Editing a nanobody against ferrous iron transport protein A

The target was ferrous iron transport protein A from Oscillospiraceae: MWAEQSVTGRANPAPIGGVIPLAMADAGVEMQVMSVKGKEDTKRFLETLGFTKGSEVSVVNRMGGNVIVRVKESRVAISQSMAAKILCCGKE

The starting binder was this nanobody, numbered sequentially rather than by an antibody scheme: QVQLVESGGGLVQAGGSLRLSCAASGLTSSILLAGWFRQAPGKEREFVAAINKSGITEYADSVKGRFTISRDNSKNTQYLQMNSLKPEDTAVYYCAAVLLRRGGGSSTETYWGQGTQVTVSS

Predicted starting complex, target first:
Amino acid sequence: MWAEQSVTGRANPAPIGGVIPLAMADAGVEMQVMSVKGKEDTKRFLETLGFTKGSEVSVVNRMGGNVIVRVKESRVAISQSMAAKILCCGKE
Amino acid sequence: QVQLVESGGGLVQAGGSLRLSCAASGLTSSILLAGWFRQAPGKEREFVAAINKSGITEYADSVKGRFTISRDNSKNTQYLQMNSLKPEDTAVYYCAAVLLRRGGGSSTETYWGQGTQVTVSS
Repeated sequence: MWAEQSVTGRANPAPIGGVIPLAMADAGVEMQVMSVKGKEDTKRFLETLGFTKGSEVSVVNRMGGNVIVRVKESRVAISQSMAAKILCCGKE
Repeated sequence: QVQLVESGGGLVQAGGSLRLSCAASGLTSSILLAGWFRQAPGKEREFVAAINKSGITEYADSVKGRFTISRDNSKNTQYLQMNSLKPEDTAVYYCAAVLLRRGGGSSTETYWGQGTQVTVSS
């Protein structure tokens, strides 16, 4: 569930651009999409909703098992499992 | 320098409990996401638990109902309460934290602790 990044093979891990699954982001934290994981159909679907590398994203709120997300200038509701596939980092 | 230091590991009998702590120092910002991973000999590092700043948690299926993650934001410390321990929980446990990068512009960085050994004997 958490980021798929591996720390294996690092002798002295330096700080690297950390990623947070969108599903674990606090509401109101401005981030940007780093990557989308999952099967090709899932990746394409999320990309059509605007979740592409560099897209601005933030969680607006949560309702039941869904996450309400602002992506670019749109708001979309996606499941928590879909939001977990969207890996984000801090906005520069 | 940001540092994460784990403590609380050790040897415990099956069915017992341990509480791991992870203290963060040198922070330049608040911790956005805190968590624990573990690595048993011959296995890949696996996710155990995570908690965000507002208290939303996620657990690996293998530990749900037995482990509880928490954080004390005023002390920059996160905890993993491990109950009903099994020999299969034997591993090195690593804490992790995602922070905003210092300076202008926002960016996130992941920091890791050095690990603490947990050994569960029958």

Nothing was measured at the bench; all structures and effects on binding were computed predictions.

Round 1 made the binder edits K53R, I56G and E109K, and the modelled interface deteriorated sharply. In the starting design, the K53 backbone had hydrogen-bonded to target D26, I56 had rested against target R62, and E109 against target P15. The variant could not be placed reliably on the target, so the cost of removing a side chain could not be separated from that of reversing a charge.

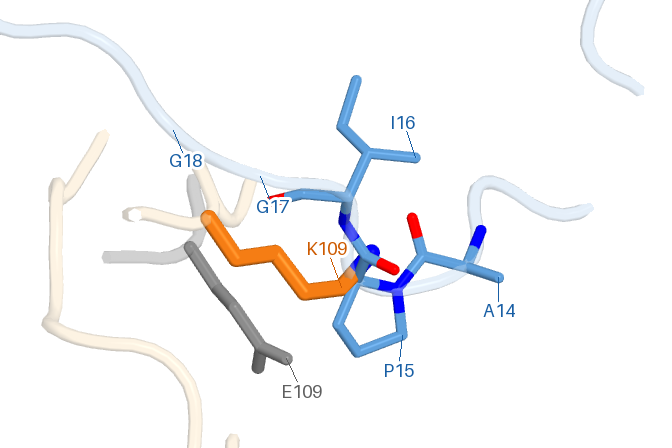
Binder edit E109K near target P15, I16 and G18, overlaid on the earlier pose, with the old side chain gray, the new one orange and target residues blue. Throughout, dashed lines are the polar contacts of just the one model drawn; the discussion ignores those that don't recur across predictions.

Round 2 tried S107G, E109R and Y111F, which together were expected to hurt. Binder E109 and Y111 had both packed against target P15, whereas R109 only grazed it and F111 kept no steady contact. G107, like the serine, sat loosely by target G90 and K91. Weaker packing around the proline ring was a plausible cause.

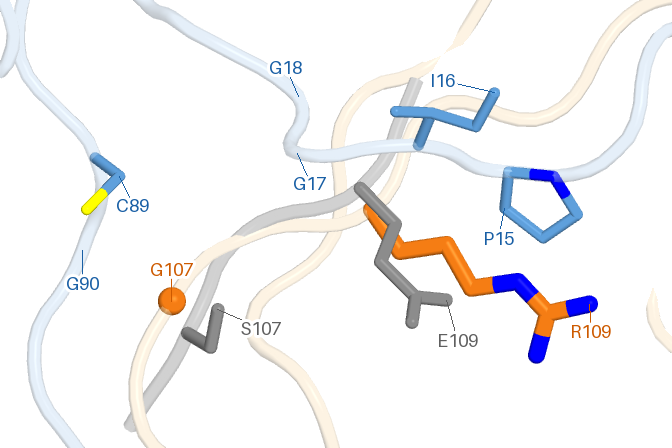
Binder edits S107G and E109R with target P15, G18 and G90.

In round 3, L33F, A96L and T108S left the nanobody far less likely to bind, by the model. Binder L33 had packed against target W2, I20 and M24, and A96 against the same tryptophan, while T108 had hydrogen-bonded to the backbone of target G18 and G90. No dependable pose emerged, but two larger side chains may have crowded the space for target W2.

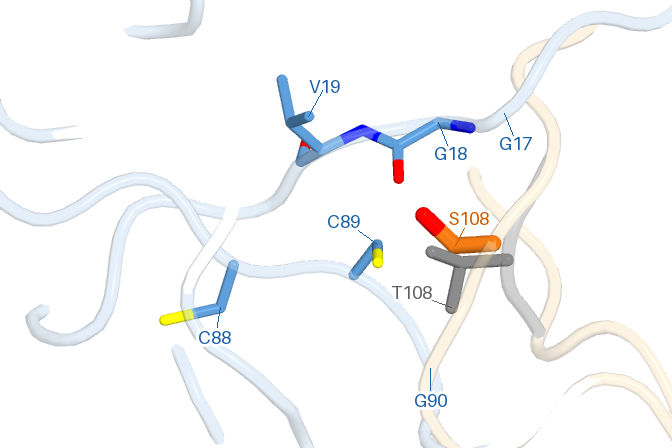
Binder edit T108S, overlaid on the earlier pose, with target G18, C89 and G90.

Round 4 introduced I56L, E58D and V98N. The modelled interface improved, and this variant became the running best. Binder L56 kept the contact with target R62 and also reached M24, whose flexible, nonpolar side chain suits leucine. The shorter D58 retained target M24 but lost M1, and N98 retained target I20 but lost W2, as did the unedited binder A50. With so much packing given up, the contacts did not fully explain the gain.

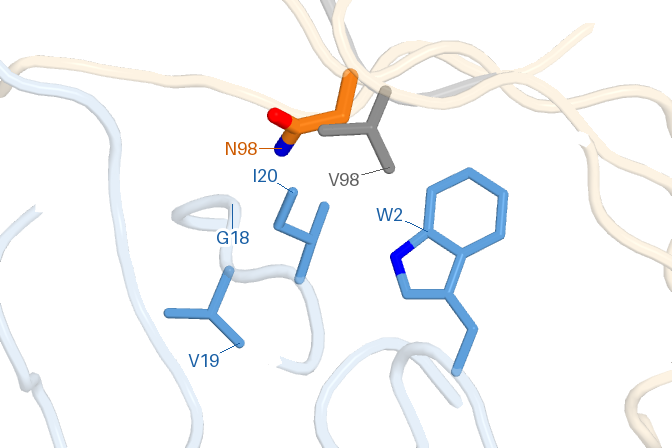
Binder edit V98N with target W2, G18, V19 and I20.

Round 5 added G35Y, K53E and A96S, a set expected to hurt badly. Binder G35 had lain at the edge of target W2, A96 had packed against it, and the K53 backbone had bonded to target D26. The variant had no trustworthy pose. Bulk or polarity beside the tryptophan could have been responsible, as could a negative charge near the aspartate.

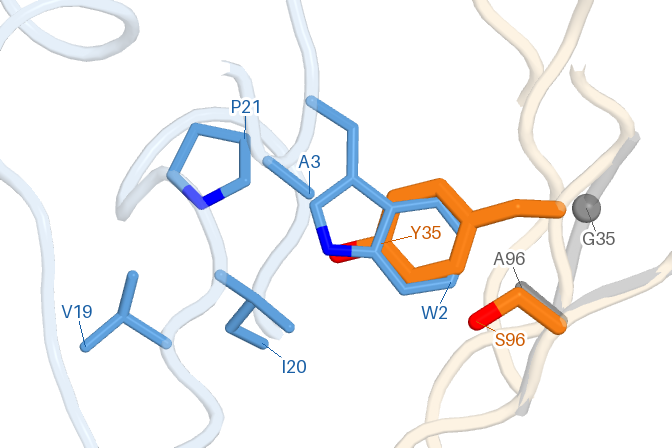
Binder edits G35Y and A96S, overlaid on the earlier pose, with target W2, I20 and P21.

With G35Q, T57R and T108S in round 6, the modelled interface deteriorated. Binder Q35 and R57 only brushed target W2 and M24, respectively, much as their predecessors had. S108 still hydrogen-bonded to target G18 but no longer packed against C89 and G90, consistent with the loss of threonine's methyl group. Binder A96 also lost its packing against target W2, and either loss might have mattered.

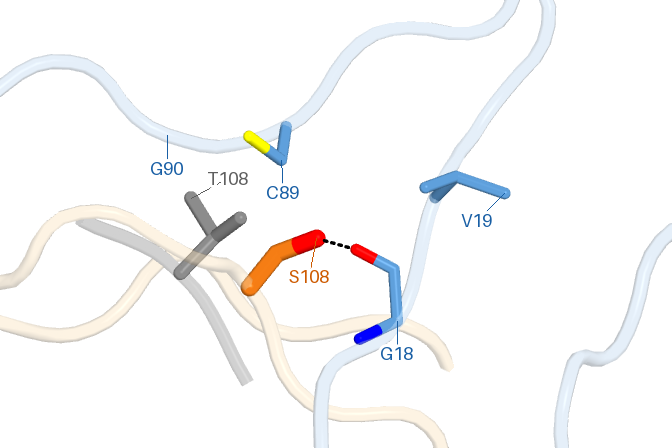
Binder edit T108S with target G18, V19, C89 and G90.

Round 7 combined A50I, N52I and S107Y, and the model judged binding much less likely. Binder N52 had hydrogen-bonded to the backbone of target M24, and S107 to that of target G90, while A50 had lightly touched target W2 and M24. The new contacts could not be established. Isoleucine has no polar group to replace asparagine's, however, and all three edits added hydrophobic bulk that may not have fitted.

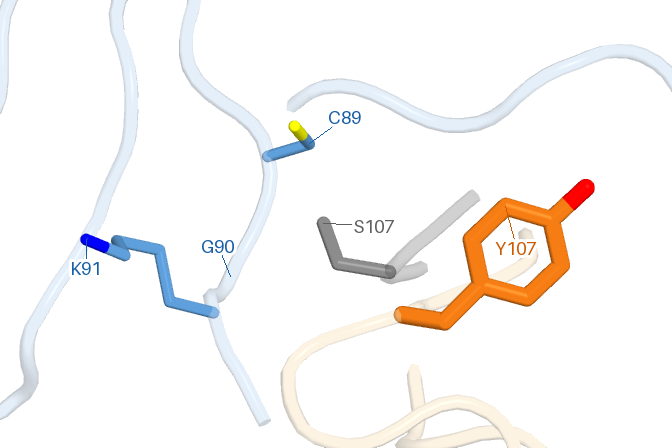
Binder edit S107Y, overlaid on the earlier pose, with target C89, G90 and K91.

The edits in round 8 were L33F, A34V and S107W, and the modelled interface deteriorated severely. They altered the binder leucine lying against target W2, I20 and M24, its lightly engaged neighbour, and the serine bonded to target G90. The complex was too uncertain to interpret. L33F had now appeared in two large setbacks, though never alone.

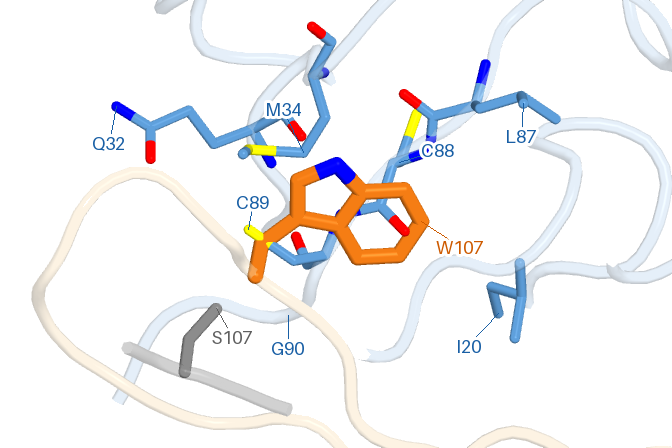
Binder edit S107W, overlaid on the earlier pose, with target I20, Q32, C89 and G90.

Round 9 tested L33S, A34F and L100H, which were expected to hurt greatly. Binder L100 had packed against target G90, and A34 had only skimmed target W2. No reliable placement was found, but a small polar serine at binder position 33 would probably have covered the hydrophobic patch of target W2, I20 and M24 poorly.

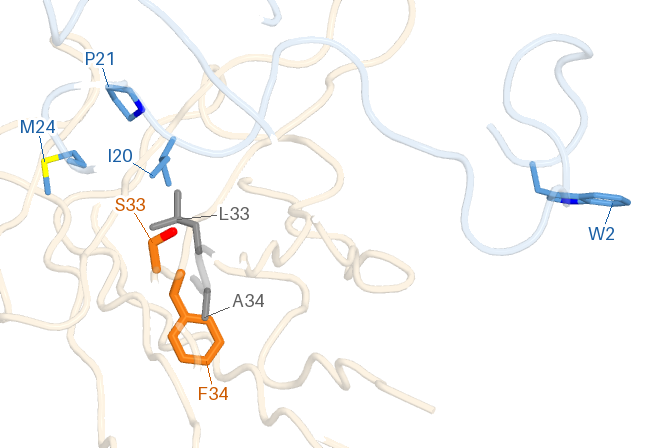
Binder edits L33S and A34F with target W2, I20, P21 and M24.

Round 10 paired L56I with S106Y. By the model, the result was more likely to bind, and it became the running best. Binder S106 had made no steady contact in the previous running best, whereas Y106 lay against target M31, Q32, E56, G90 and K91. Returning to I56 gave up target M24 and kept R62. The tyrosine, a broad ring with a polar tip suited to this mixed surface, was the likelier source of the gain, although it was not tried alone.

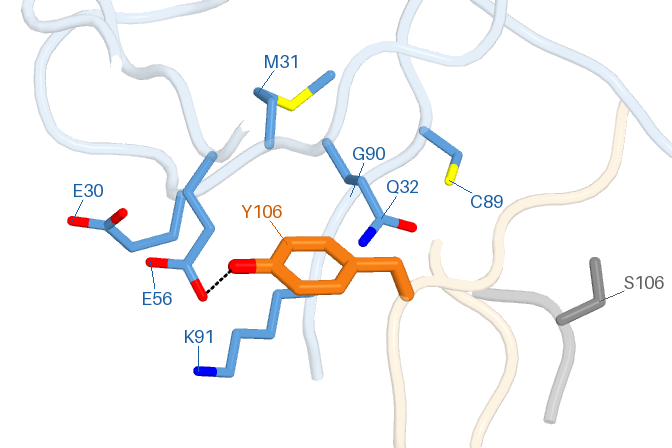
Binder edit S106Y with target M31, Q32, E56, G90 and K91, the old binder overlaid on the new pose.

In round 11 came N98L, G105A and Y106K, and the modelled interface deteriorated. Binder K106 lost the tyrosine's packing and merely grazed target E92. A105 lost the backbone hydrogen bond that glycine had made to that same residue, and L98 lay against target G18 and V19, where N98 had most recently contacted W2 and I20. Any of the three changes could have contributed.

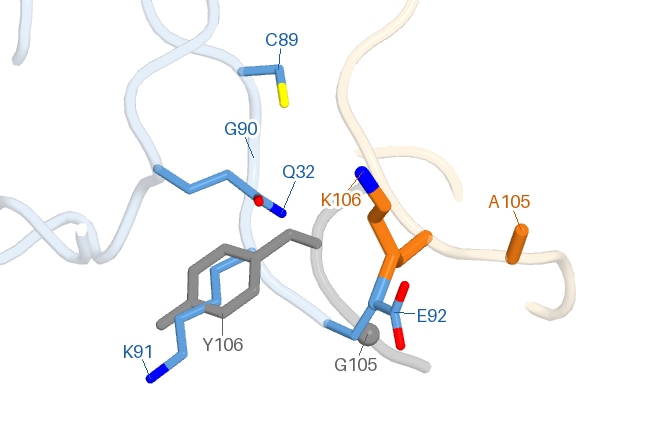
Binder edits Y106K and G105A with target Q32, K91 and E92, the old binder overlaid on the new pose.

Round 12 applied K53R and S107G, making the design far less likely to bind, by the model. Binder R53 kept the backbone bond to target D26, but G107 lost the backbone pairing with target G90, and the pose shifted. Binder Y106 now reached target I20 and D26, while hydrogen bonds from binder S54 to target D26 and from binder T108 to target G18 disappeared. Glycine's flexibility may have loosened CDR3, the nanobody's third binding loop.

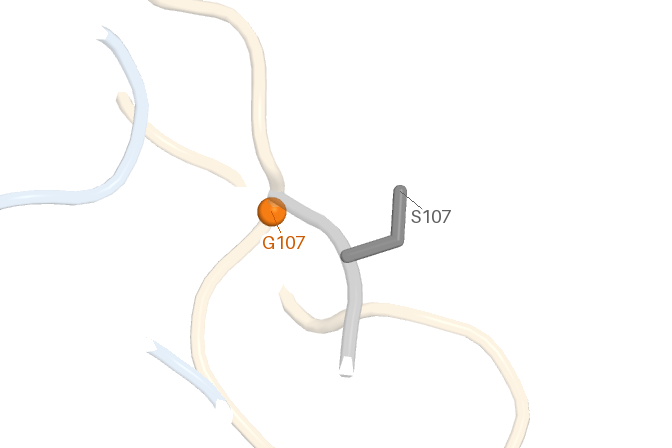
Binder edit S107G, the old binder overlaid on the new pose, with no target residue near enough to draw.

G35M, N52Y and R102N followed in round 13 and were expected to hurt substantially. Binder G35 and R102 had been in only glancing contact with target W2 and E92, respectively, but N52 had bonded to the backbone of target M24 and packed against D26. With no credible pose for the variant, crowding at binder positions 35 and 52 and loss of that bond remained conjectures.

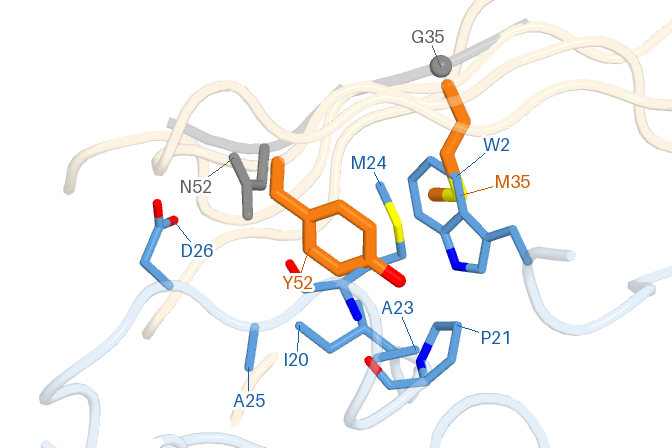
Binder edits N52Y and G35M, overlaid on the earlier pose, with target W2, M24 and D26.

Round 14 brought L100I, G104K and T110S, and the modelled interface deteriorated markedly. Binder L100 had packed against target G90 and K91, but I100 had no stable contact, and neither did K104. S110 stayed as peripheral as the threonine. New contacts elsewhere, including a hydrogen bond from binder N98 to the backbone of target V19, did not compensate. Branching nearer the backbone at position 100, or losing a glycine, may have reshaped the loop.

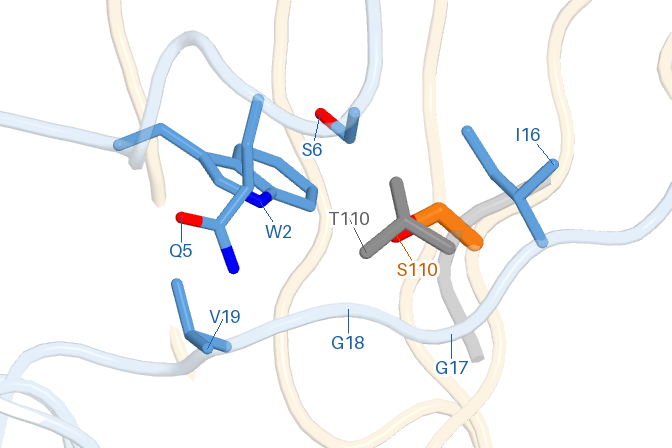
Binder edit T110S with target W2, I16, G17 and G18.

Round 15 made A34F, I56L and S107G, after which the model found binding much less likely. Binder F34 only skimmed target W2, and L56 exchanged target R62 for M24. As in round 12, G107 lost its backbone bond to target G90, the pose moved, binder N98 left target I20, and binder T108 lost a bond to target G18. The repeated pattern cast suspicion on S107G.

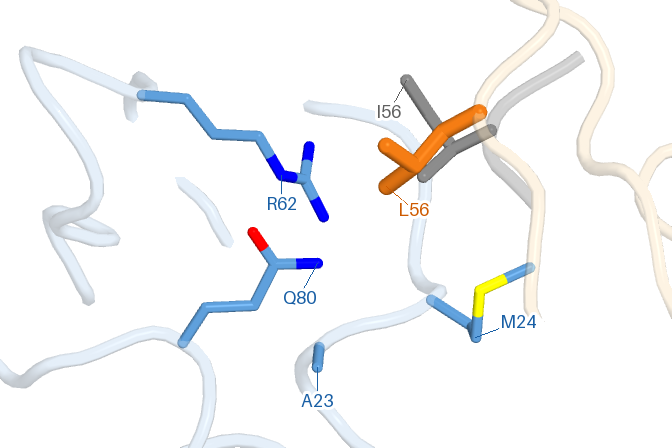
Binder edit I56L with target A23, M24, R62 and Q80.

Round 16 tried S54H, T57F and G103H, a combination expected to hurt heavily. Binder S54 had hydrogen-bonded to target D26 through both backbone and side chain, while T57 and G103 had only brushed target M24 and E92. The variant could not be positioned with confidence. Histidine may have been too large to reproduce serine's close fit to the carboxylate.

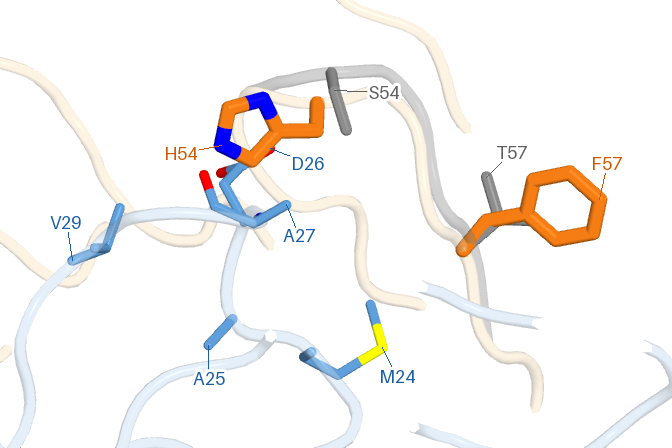
Binder edits S54H and T57F, overlaid on the earlier pose, with target M24, D26 and V29.

Round 17 combined A34F, I56L and L99V; the modelled interface improved, and all three edits were kept. Binder L56 packed against both M24 and R62 of the target. F34, like the alanine, only grazed target W2, and position 99 made no steady contact before or after. Round 15 had shared the first two edits, which strengthened the case against S107G, although an indirect benefit from L99V could not be excluded.

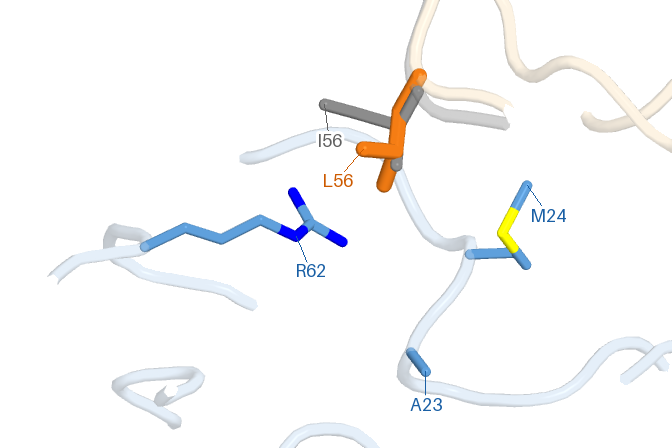
Binder edit I56L with target A23, M24 and R62.

That design was the best overall and, by the model, far more likely to bind than the start. It carried A34F, I56L, E58D, V98N, L99V and S106Y: QVQLVESGGGLVQAGGSLRLSCAASGLTSSILLFGWFRQAPGKEREFVAAINKSGLTDYADSVKGRFTISRDNSKNTQYLQMNSLKPEDTAVYYCAANVLRRGGGYSTETYWGQGTQVTVSS

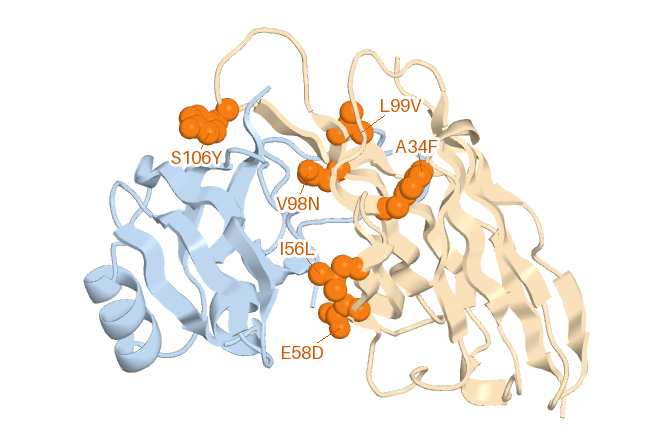
The whole final complex, with the target pale blue, the binder pale orange and side chains that differ from the start as orange spheres.

The predictions favored a binder that fitted closely around the hydrophobic side chains of target W2, I20 and M24. Binder L33, F37, F47, A96, N98 and T110 surrounded the tryptophan, and L56 spanned target M24 and R62, though isoleucine also served there. The favored designs kept leucine at 33, glycine at 35 and alanine at 96, while position 34 could accept a ring. Beside this patch they kept compact polar residues, with binder N52 bonding to the backbone of target M24, and binder S54 and the K53 backbone holding target D26.

In CDR3, the predictions favored close pairing with the target's C-terminal stretch. Binder G103, G105, S107 and T108 hydrogen-bonded to target E92, G90 and G18, binder L100 packed alongside, and binder R102 formed a salt bridge with target E92. Tyrosine was preferred at binder position 106, where it covered target M31, Q32 and K91 and hydrogen-bonded to target E56.

The predictions disfavored designs with glycine or a large aromatic at binder position 107, lysine at 106, serine at 108, added bulk at 35, or replacements for L33, N52, K53, S54, A96 or L100. Because every round changed several residues, these preferences were inferences from combinations, firmest where the same loss of contacts recurred.